Antibody substitutions against a DUF4325 domain protein

A phenylalanine on one of the target's helices lay between the antibody's heavy and light chains, touched by both. The target was a DUF4325 domain-containing protein from Methylacidimicrobium, and the binder was an antibody Fv. Every structure, and every verdict on binding, came from computation rather than measurement.

Target sequence: MTHEFFMKELFGCFLADGDQANAFRFNEVEAKTSLGSLIVFDFEGVTNMTESFSNALFGNLAEDHPFDLIDRVRFKNCSPLIRGFLVSAVSHGIERGKRLARSE

Starting design: VH: QVHLQQSGAELLRPGTSVKMSCKASGYTFTNYAIGWTKQRPGHGLEWIGDIAPRYDGTNYNEKFKGKATLTADKSSSTAYMQFSSLTSEDSAIYYCARAFTRSTTAVVLKYWGQGTSVTVSS VL: DIILTQDELSNPVTSGESVSISCRSSKSLPKRLGYTLFNWFLQRPGQSPQLLIYLASDRLSGVSDRFSGSGSGTDFTLEISRVKAEDVGVYYCQQLSERPETFGGGTKLEIK

Co-folded model of the target and the binder:
Amino acid sequence: MTHEFFMKELFGCFLADGDQANAFRFNEVEAKTSLGSLIVFDFEGVTNMTESFSNALFGNLAEDHPFDLIDRVRFKNCSPLIRGFLVSAVSHGIERGKRLARSE
Amino acid sequence: QVHLQQSGAELLRPGTSVKMSCKASGYTFTNYAIGWTKQRPGHGLEWIGDIAPRYDGTNYNEKFKGKATLTADKSSSTAYMQFSSLTSEDSAIYYCARAFTRSTTAVVLKYWGQGTSVTVSS
Amino acid sequence: DIILTQDELSNPVTSGESVSISCRSSKSLPKRLGYTLFNWFLQRPGQSPQLLIYLASDRLSGVSDRFSGSGSGTDFTLEISRVKAEDVGVYYCQQLSERPETFGGGTKLEIK
């Protein structure tokens, strides 16, 4: 099953509120990835994002489920700026997740 | 210590079924996907499918749909694979393996069972 | 299905030398978020597969730094420096970028 999230419709053109991002991750995204869904984040009309928002949603998703993210999560219509935040948050999150797996 | 203990060798007749087990210990069973792989001499390795025990979520290689059935018993921390309508082509070693990190898919498999040898006599 | 082709090593390797094992994909494997879902395994005689490299170039903790993975697109390489007797076995590449996941046919490493 594929679930699409239209980020502008959900949060507006500037994705800034990390607490809002964190709540959305817990309530909407992780439930669907846990059921094995393909997740698509569509950034059409999104012009900017803060590190706080990016880390709360994408960094933490990458930390908790790094390979599911690479396998089942897709990003569409990202500006170069948005892609920069995504790649940074995801790469740091994956590294944290790998360190946790080594210590288990 | 993470450990996957697979059921013993099987000698079976064509047309029958087999259900093999993979008992997990040393970790929280429901947090990690289990993948299943077939190895035949001269044919290398083939991915059969994987299971996420928390949700009974399964993914199958199309080649094995209708042939393989993956299940998991959370209470015993055991994953199962059942093969139906056995043929000599099913003679192989079958491995279960656990994902490296917490995952609903078996994308990067770090911990491998010892394998279950299946021989289908003609 | 994506076919992964591994070449045979032409000769047994002398202990202490370096070896390069290649894996070629029938289709370019994409990078997703800067990562390629591609693994290398070693299967020693009589043993289960052992994961060495994941995400094309990331070495699993506990795997010797003599092992190094590289490559992207269609061409992937496993480098083994200072080959030891314990490195003997069959090396398999694996792609997980497109379902079904597939393995290469294996490359046997022998020491003379």
């Amino acid at each position: 099953m594929t679930h699409e999230f239209f980020m502008k419709e959900l949060f507006g053109c500037f994705l800034a509120d990390g607490d809002q991002a964190n709540a959305f991750r817990f309530n909407e995204v992780e439930a669907k990835t846990s059921l094995g869904s393909l997740i698509v984040f569509d950034f059409e009309g999104v012009t900017n994002m803060t590190e706080s928002f990016s880390n709360a949603l994408f960094g933490n998703l990458a930390e908790d489920h790094p390979f599911d993210l690479i396998d089942r999560v897709r990003f569409k219509n990202c500006s170069p700026l948005i892609r920069g935040f995504l790649v940074s948050a995801v790469s740091h999150g994956i590294e944290r997740g790998k360190r946790l797996a080594r210590s288990e | 210590q993470v450990h996957l203990q697979q059921s013993g060798a099987e000698l079976l007749r064509p047309g029958t079924s087999v259900k093999m087990s993979c008992k997990a210990s040393g970790y929280t069973f429901t947090n990690y996907a289990i993948g299943w792989t077939k190895q035949r001499p001269g044919h290398g390795l083939e991915w059969i499918g994987d299971i996420a025990p928390r949700y009974d979520g399964t993914n199958y290689n199309e080649k094995f749909k209708g042939k393989a059935t993956l299940t998991a018993d959370k209470s015993s921390s055991t994953a199962y694979m059942q093969f139906s309508s056995l043929t000599s082509e099913d003679s192989a070693i079958y491995y279960c393996a656990r994902a490296f990190t917490r995952s609903t898919t078996a994308v990067v498999l770090k911990y491998w069972g010892q394998g279950t040898s299946v021989t289908v006599s003609s | 299905d994506i076919i992964l082709t591994q070449d045979e090593l032409s000769n047994p390797v002398t202990s202490g030398e370096s070896v390069s094992i290649s894996c070629r994909s029938s289709k370019s494997l994409p990078k997703r978020l800067g990562y390629t879902l591609f693994n290398w395994f070693l299967q020693r005689p009589g043993q289960s597969p052992q994961l060495l490299i994941y995400l094309a170039s990331d070495r699993l903790s506990g795997v010797s730094d003599r092992f190094s993975g590289s490559g992207s697109g269609t061409d992937f390489t496993l480098e083994i420096s200072r080959v030891k007797a314990e490195d003997v076995g069959v090396y398999y590449c694996q792609q997980l970028s497109e379902r079904p996941e597939t393995f290469g046919g294996g490359t046997k490493l022998e020491i003379k």

Numbering runs sequentially along each chain. Antibody residues are marked heavy-chain or light-chain, and the residues they touch belong to the target.

Trial 1. We began with heavy-chain Thr105 to Gln, in CDR-H3, where threonine hydrogen-bonded to Asp68 and rested against Arg72. With this substitution, predicted binding held steady. Glutamine gave up the Asp68 bonds but bonded to Arg72, perhaps an even trade. The starting sequence remained the working design.

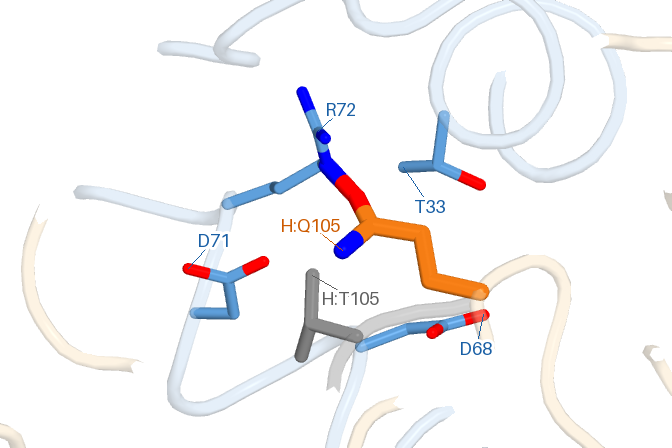
Heavy-chain Thr105 to Gln near Thr33, Asp68, Asp71 and Arg72, with the old side chain gray, the new one orange and target residues blue. Dashes in these pictures mark polar contacts in a single prediction; the text follows the consensus of the predictions, so the two can differ.

Trial 2. Next came light-chain Leu55 to Gln, in CDR-L2, where leucine lay against Phe67. When we introduced it, we saw far looser predicted binding. No reliable pose emerged, but a polar amide probably suited that aromatic surface poorly. Leucine stayed.

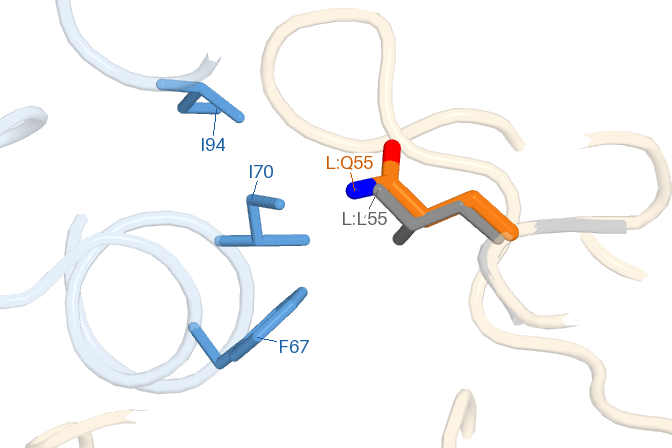
Light-chain Leu55 to Gln, overlaid on the earlier pose, near Phe67, Ile70 and Ile94.

Trial 3. Light-chain Lys31 to Glu reversed a CDR-L1 charge that had no lasting target contact. What we got was no shift in predicted binding. Glutamate found no partner either, which likely explained the indifference, and it was not kept.

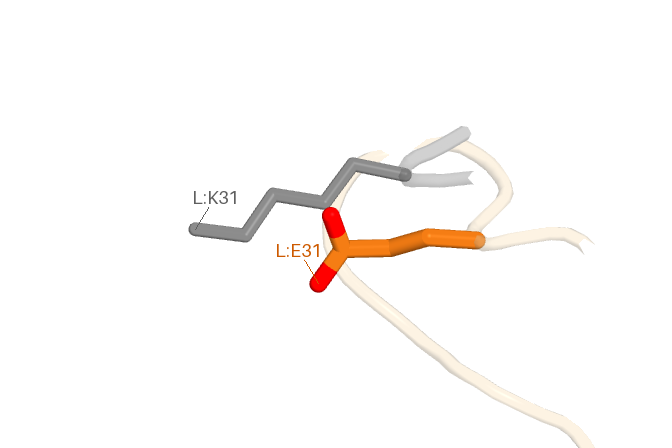
Light-chain Lys31 to Glu, with no target residue close enough to draw.

Trial 4. Light-chain Tyr35 to Phe removed the hydroxyl from a CDR-L1 ring that leaned on Ile70 and Ile94. The computed binding call was no change. Phenylalanine touched the same isoleucines, suggesting that the hydroxyl was dispensable. The working design kept tyrosine.

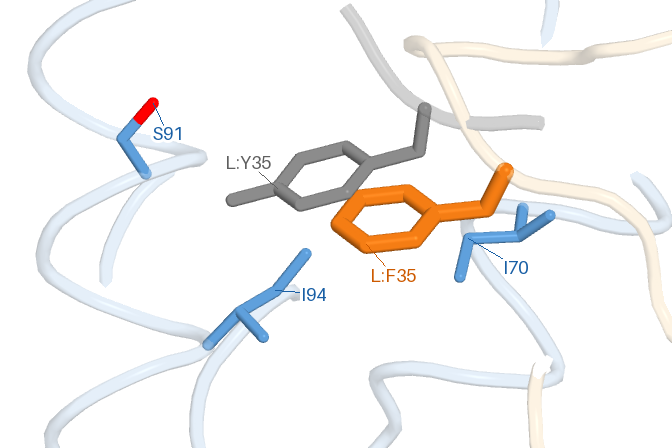
Light-chain Tyr35 to Phe near Ile70, Ser91 and Ile94.

Trial 5. Heavy-chain Lys110 to Asn altered a CDR-H3 residue with no steady hold on the target. With asparagine, modelled binding stayed level. It made no stable contact either, and heavy-chain Thr101 slipped off Ala101 at no apparent cost. Lysine remained.

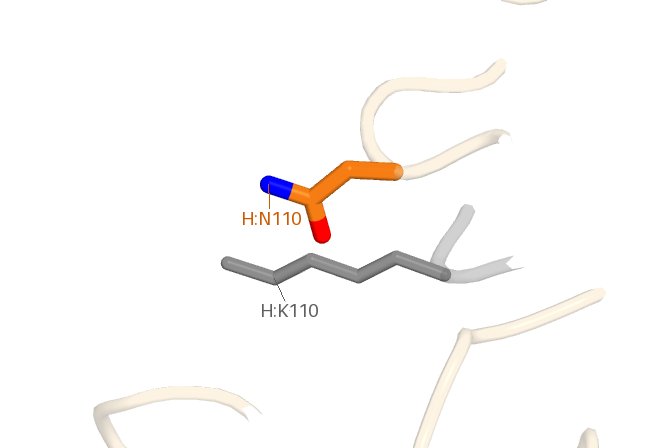
Heavy-chain Lys110 to Asn, with no target residue within drawing range.

Trial 6. Light-chain Tyr54 to Arg replaced a framework ring lying against Phe67 and Lys98. When we introduced it, predicted binding loosened sharply. The complex could not be modelled with confidence. Plausibly, arginine sacrificed the ring's packing and brought positive charge too near Lys98. We retained tyrosine.

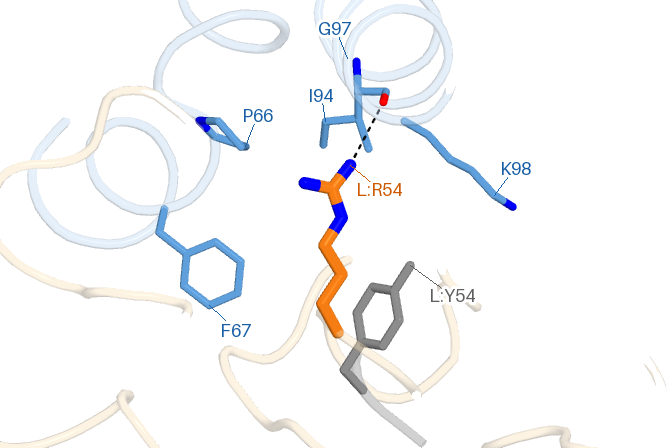
Light-chain Tyr54 to Arg near Pro66, Phe67, Ile94, Gly97 and Lys98.

Trial 7. Light-chain Leu33 to Ser changed a CDR-L1 side chain nestled among Leu69, Phe75 and Val90. The result was a steep decline in predicted binding, with no dependable pose. Serine was presumably too small and polar to fill that hydrophobic patch, and leucine stayed.

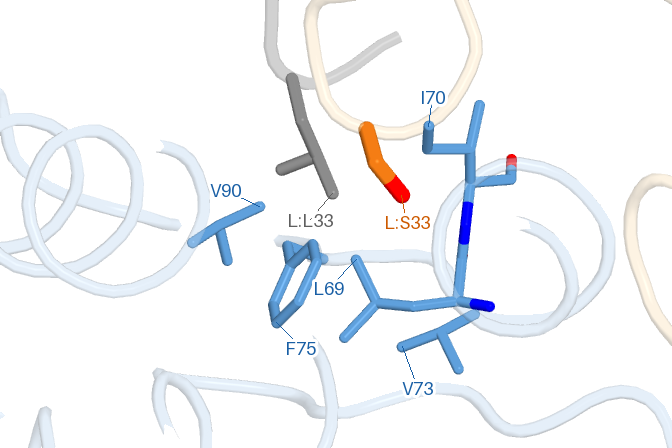
Light-chain Leu33 to Ser, overlaid on the earlier pose, near Leu69, Ile70, Val73, Phe75 and Val90.

Trial 8. Heavy-chain Thr104 to Asp took us back to CDR-H3, where threonine touched Ser34 and hydrogen-bonded to Asp68 and the Thr33 backbone. The computed call was a gain. Yet aspartate lost those contacts and sat near the like-charged Asp68, while heavy-chain Thr105 left Arg72. The contacts did not explain the improvement. Aspartate entered the working design.

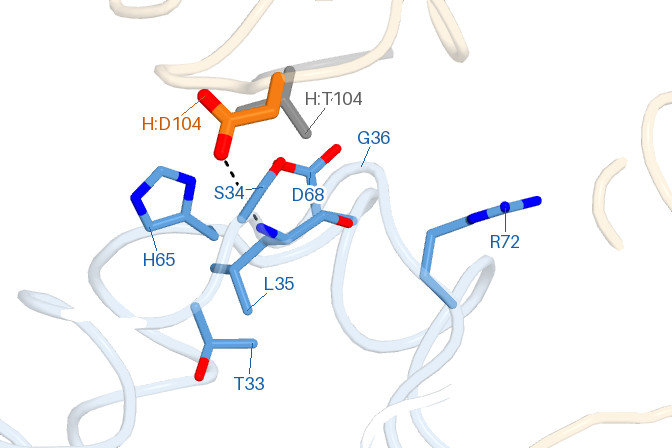
Heavy-chain Thr104 to Asp near Thr33, Ser34, Leu35, Gly36, His65, Asp68 and Arg72.

Trial 9. Heavy-chain Phe100 to Asn replaced a CDR-H3 ring that pressed on Phe67 and Ala101. With asparagine, predicted binding weakened. It only grazed those residues and Glu104, and heavy-chain Arg102 lost its backbone bond to His65. The missing nonpolar surface was the likely cause, and phenylalanine stayed.

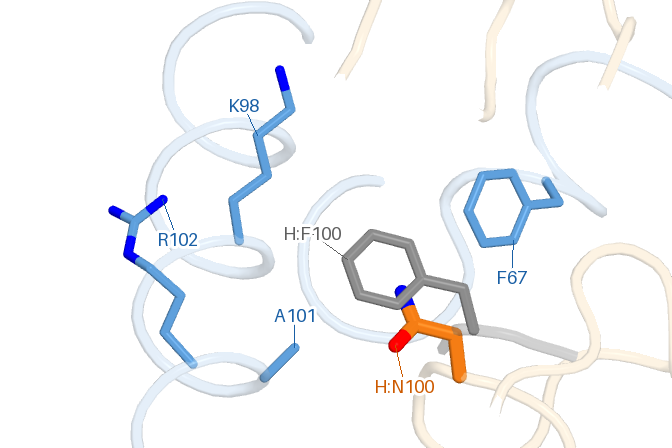
Heavy-chain Phe100 to Asn near Phe67, Lys98, Ala101 and Arg102.

Trial 10. Heavy-chain Thr105 to Ser trimmed a residue that bonded to Asp68 through both backbone and side chain. When we introduced it, we saw steady predicted binding. Serine lost the backbone bond but kept the side-chain one, which apparently sufficed. It was not adopted.

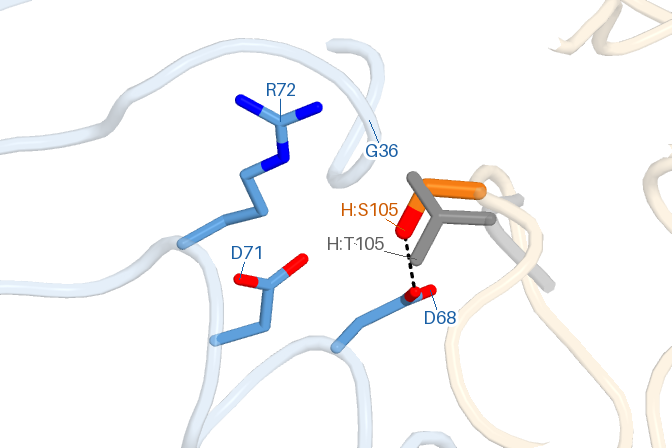
Heavy-chain Thr105 to Ser near Gly36, Asp68, Asp71 and Arg72.

Trial 11. Heavy-chain Thr105 to Gln returned, now beside heavy-chain Asp104, again replacing a threonine bonded to Asp68. What we got was an improvement in predicted binding. Glutamine kept the backbone bond to Asp68, bonded to the Ser34 backbone, and lay against Gly36, Asp68 and Arg72.

Meanwhile, heavy-chain Arg102 and Ser103 gained bonds to the backbones of Asp64 and His65, respectively. Heavy-chain Tyr55 reached Leu35, and the like-charge encounter at Asp68 disappeared. Since glutamine had been neutral beside threonine, its benefit seemed to depend on the neighbouring aspartate, perhaps through a reseated loop. It joined the working design.

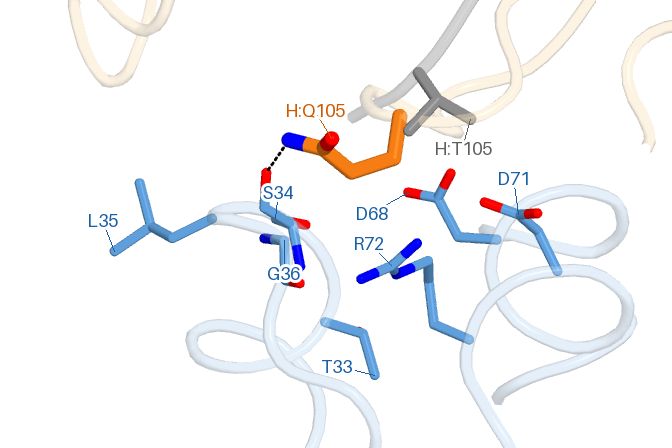
Heavy-chain Thr105 to Gln near Thr33, Ser34, Leu35, Gly36, Asp68, Asp71 and Arg72.

Trial 12. Heavy-chain Phe100 to Tyr added a hydroxyl to the ring facing Phe67 and Ala101. The computed call was a large loss. Tyrosine kept both contacts, and the light chain even gained a salt bridge to Asp71. However, heavy-chain Tyr55, Thr101 and Arg102 lost Leu35, Phe67 and Asp64, respectively. The hydroxyl may have displaced the loop, though the size of the loss was hard to explain. Phenylalanine remained.

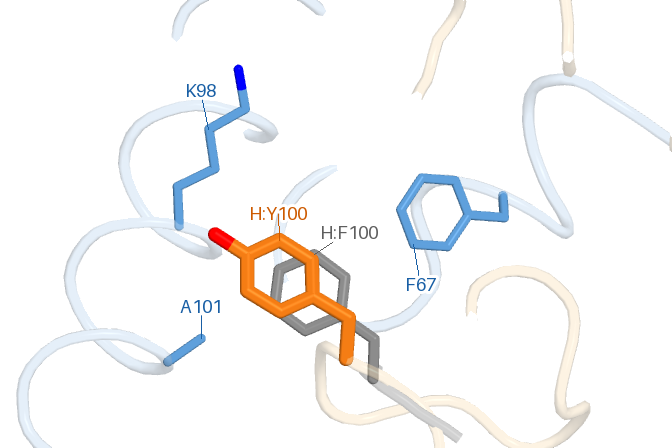
Heavy-chain Phe100 to Tyr near Phe67, Lys98 and Ala101.

Trial 13. Light-chain Tyr35 to Thr exchanged the ring on Ile70 and Ile94 for a short side chain. With threonine, predicted binding weakened drastically, and no convincing pose was found. Given that phenylalanine had been tolerated, the ring's bulk was probably what mattered. Tyrosine stayed.

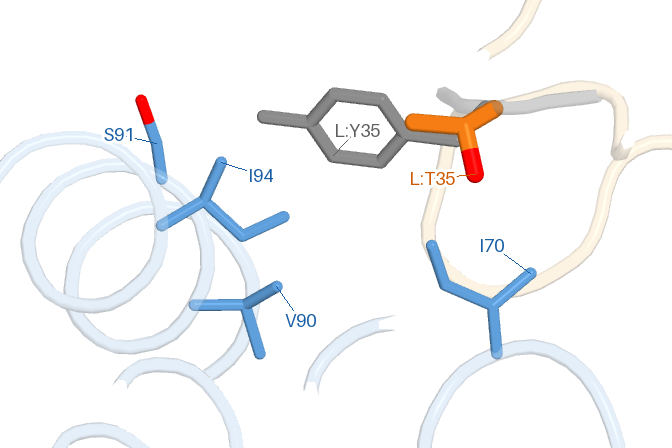
Light-chain Tyr35 to Thr, overlaid on the earlier pose, near Ile70, Val90, Ser91 and Ile94.

Trial 14. Light-chain Arg32 to Asn altered a CDR-L1 residue touching Ile70 and the like-charged Arg74. When we introduced it, predicted binding held level. Asparagine escaped that repulsion and bonded to the backbones of Leu69, Ile70 and Val73. Possibly offsetting this, heavy-chain Asp104 again neared Asp68, while heavy-chain Gln105 stopped packing against it. We kept arginine.

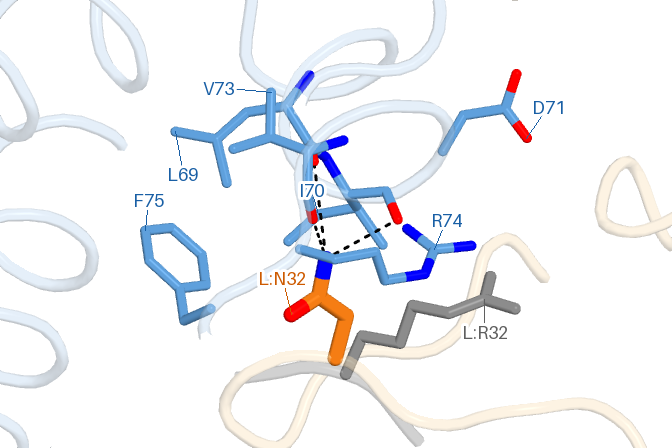
Light-chain Arg32 to Asn near Leu69, Ile70, Asp71, Val73, Arg74 and Phe75.

Trial 15. Heavy-chain Asp104 to Leu replaced a residue that now touched Ser34 and bonded through its backbone to Asp68. The result was a decline in predicted binding. Leucine kept those contacts and added Glu30, Thr33 and His65, and salt bridges formed elsewhere. But heavy-chain Ser103 lost its bonds to the His65 and Phe67 backbones, and heavy-chain Tyr55 left Leu35. A bulky hydrophobic group in these polar surroundings may have unsettled the loop, so aspartate stayed.

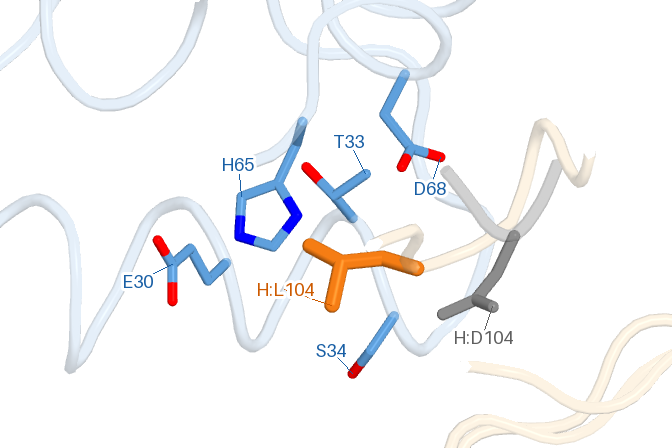
Heavy-chain Asp104 to Leu near Glu30, Thr33, Ser34, His65 and Asp68.

The best design was therefore that of trial 11, carrying heavy-chain Thr104 to Asp and Thr105 to Gln. Its interface was modelled with confidence, and its predicted binding far exceeded that of the starting design.

Final design: VH: QVHLQQSGAELLRPGTSVKMSCKASGYTFTNYAIGWTKQRPGHGLEWIGDIAPRYDGTNYNEKFKGKATLTADKSSSTAYMQFSSLTSEDSAIYYCARAFTRSDQAVVLKYWGQGTSVTVSS VL: DIILTQDELSNPVTSGESVSISCRSSKSLPKRLGYTLFNWFLQRPGQSPQLLIYLASDRLSGVSDRFSGSGSGTDFTLEISRVKAEDVGVYYCQQLSERPETFGGGTKLEIK

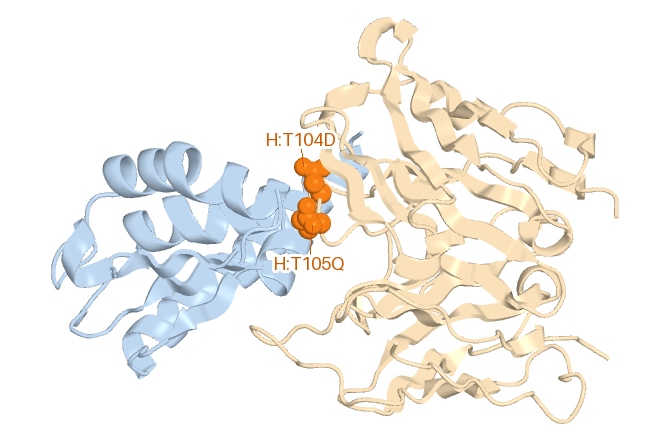
The whole final complex, with the target pale blue, the binder pale orange and side chains that differ from the start as orange spheres.

What did this target want? Around its Phe67, the predictions favored heavy-chain Phe100 and light-chain Tyr54 and Leu55. Along the adjoining hydrophobic surface, they favored leucine at light-chain 33 and an aromatic ring at light-chain 35. Near the target's Ser34 and Asp68, they favored heavy-chain Asp104 paired with Gln105, in a loop hydrogen-bonded to the target's backbone. Light-chain 31 and 32 and heavy-chain 110 tolerated the substitutions tried.

The predictions argued against small, polar or charged replacements at the hydrophobic contacts, even an added hydroxyl at heavy-chain 100, and against leucine at heavy-chain 104.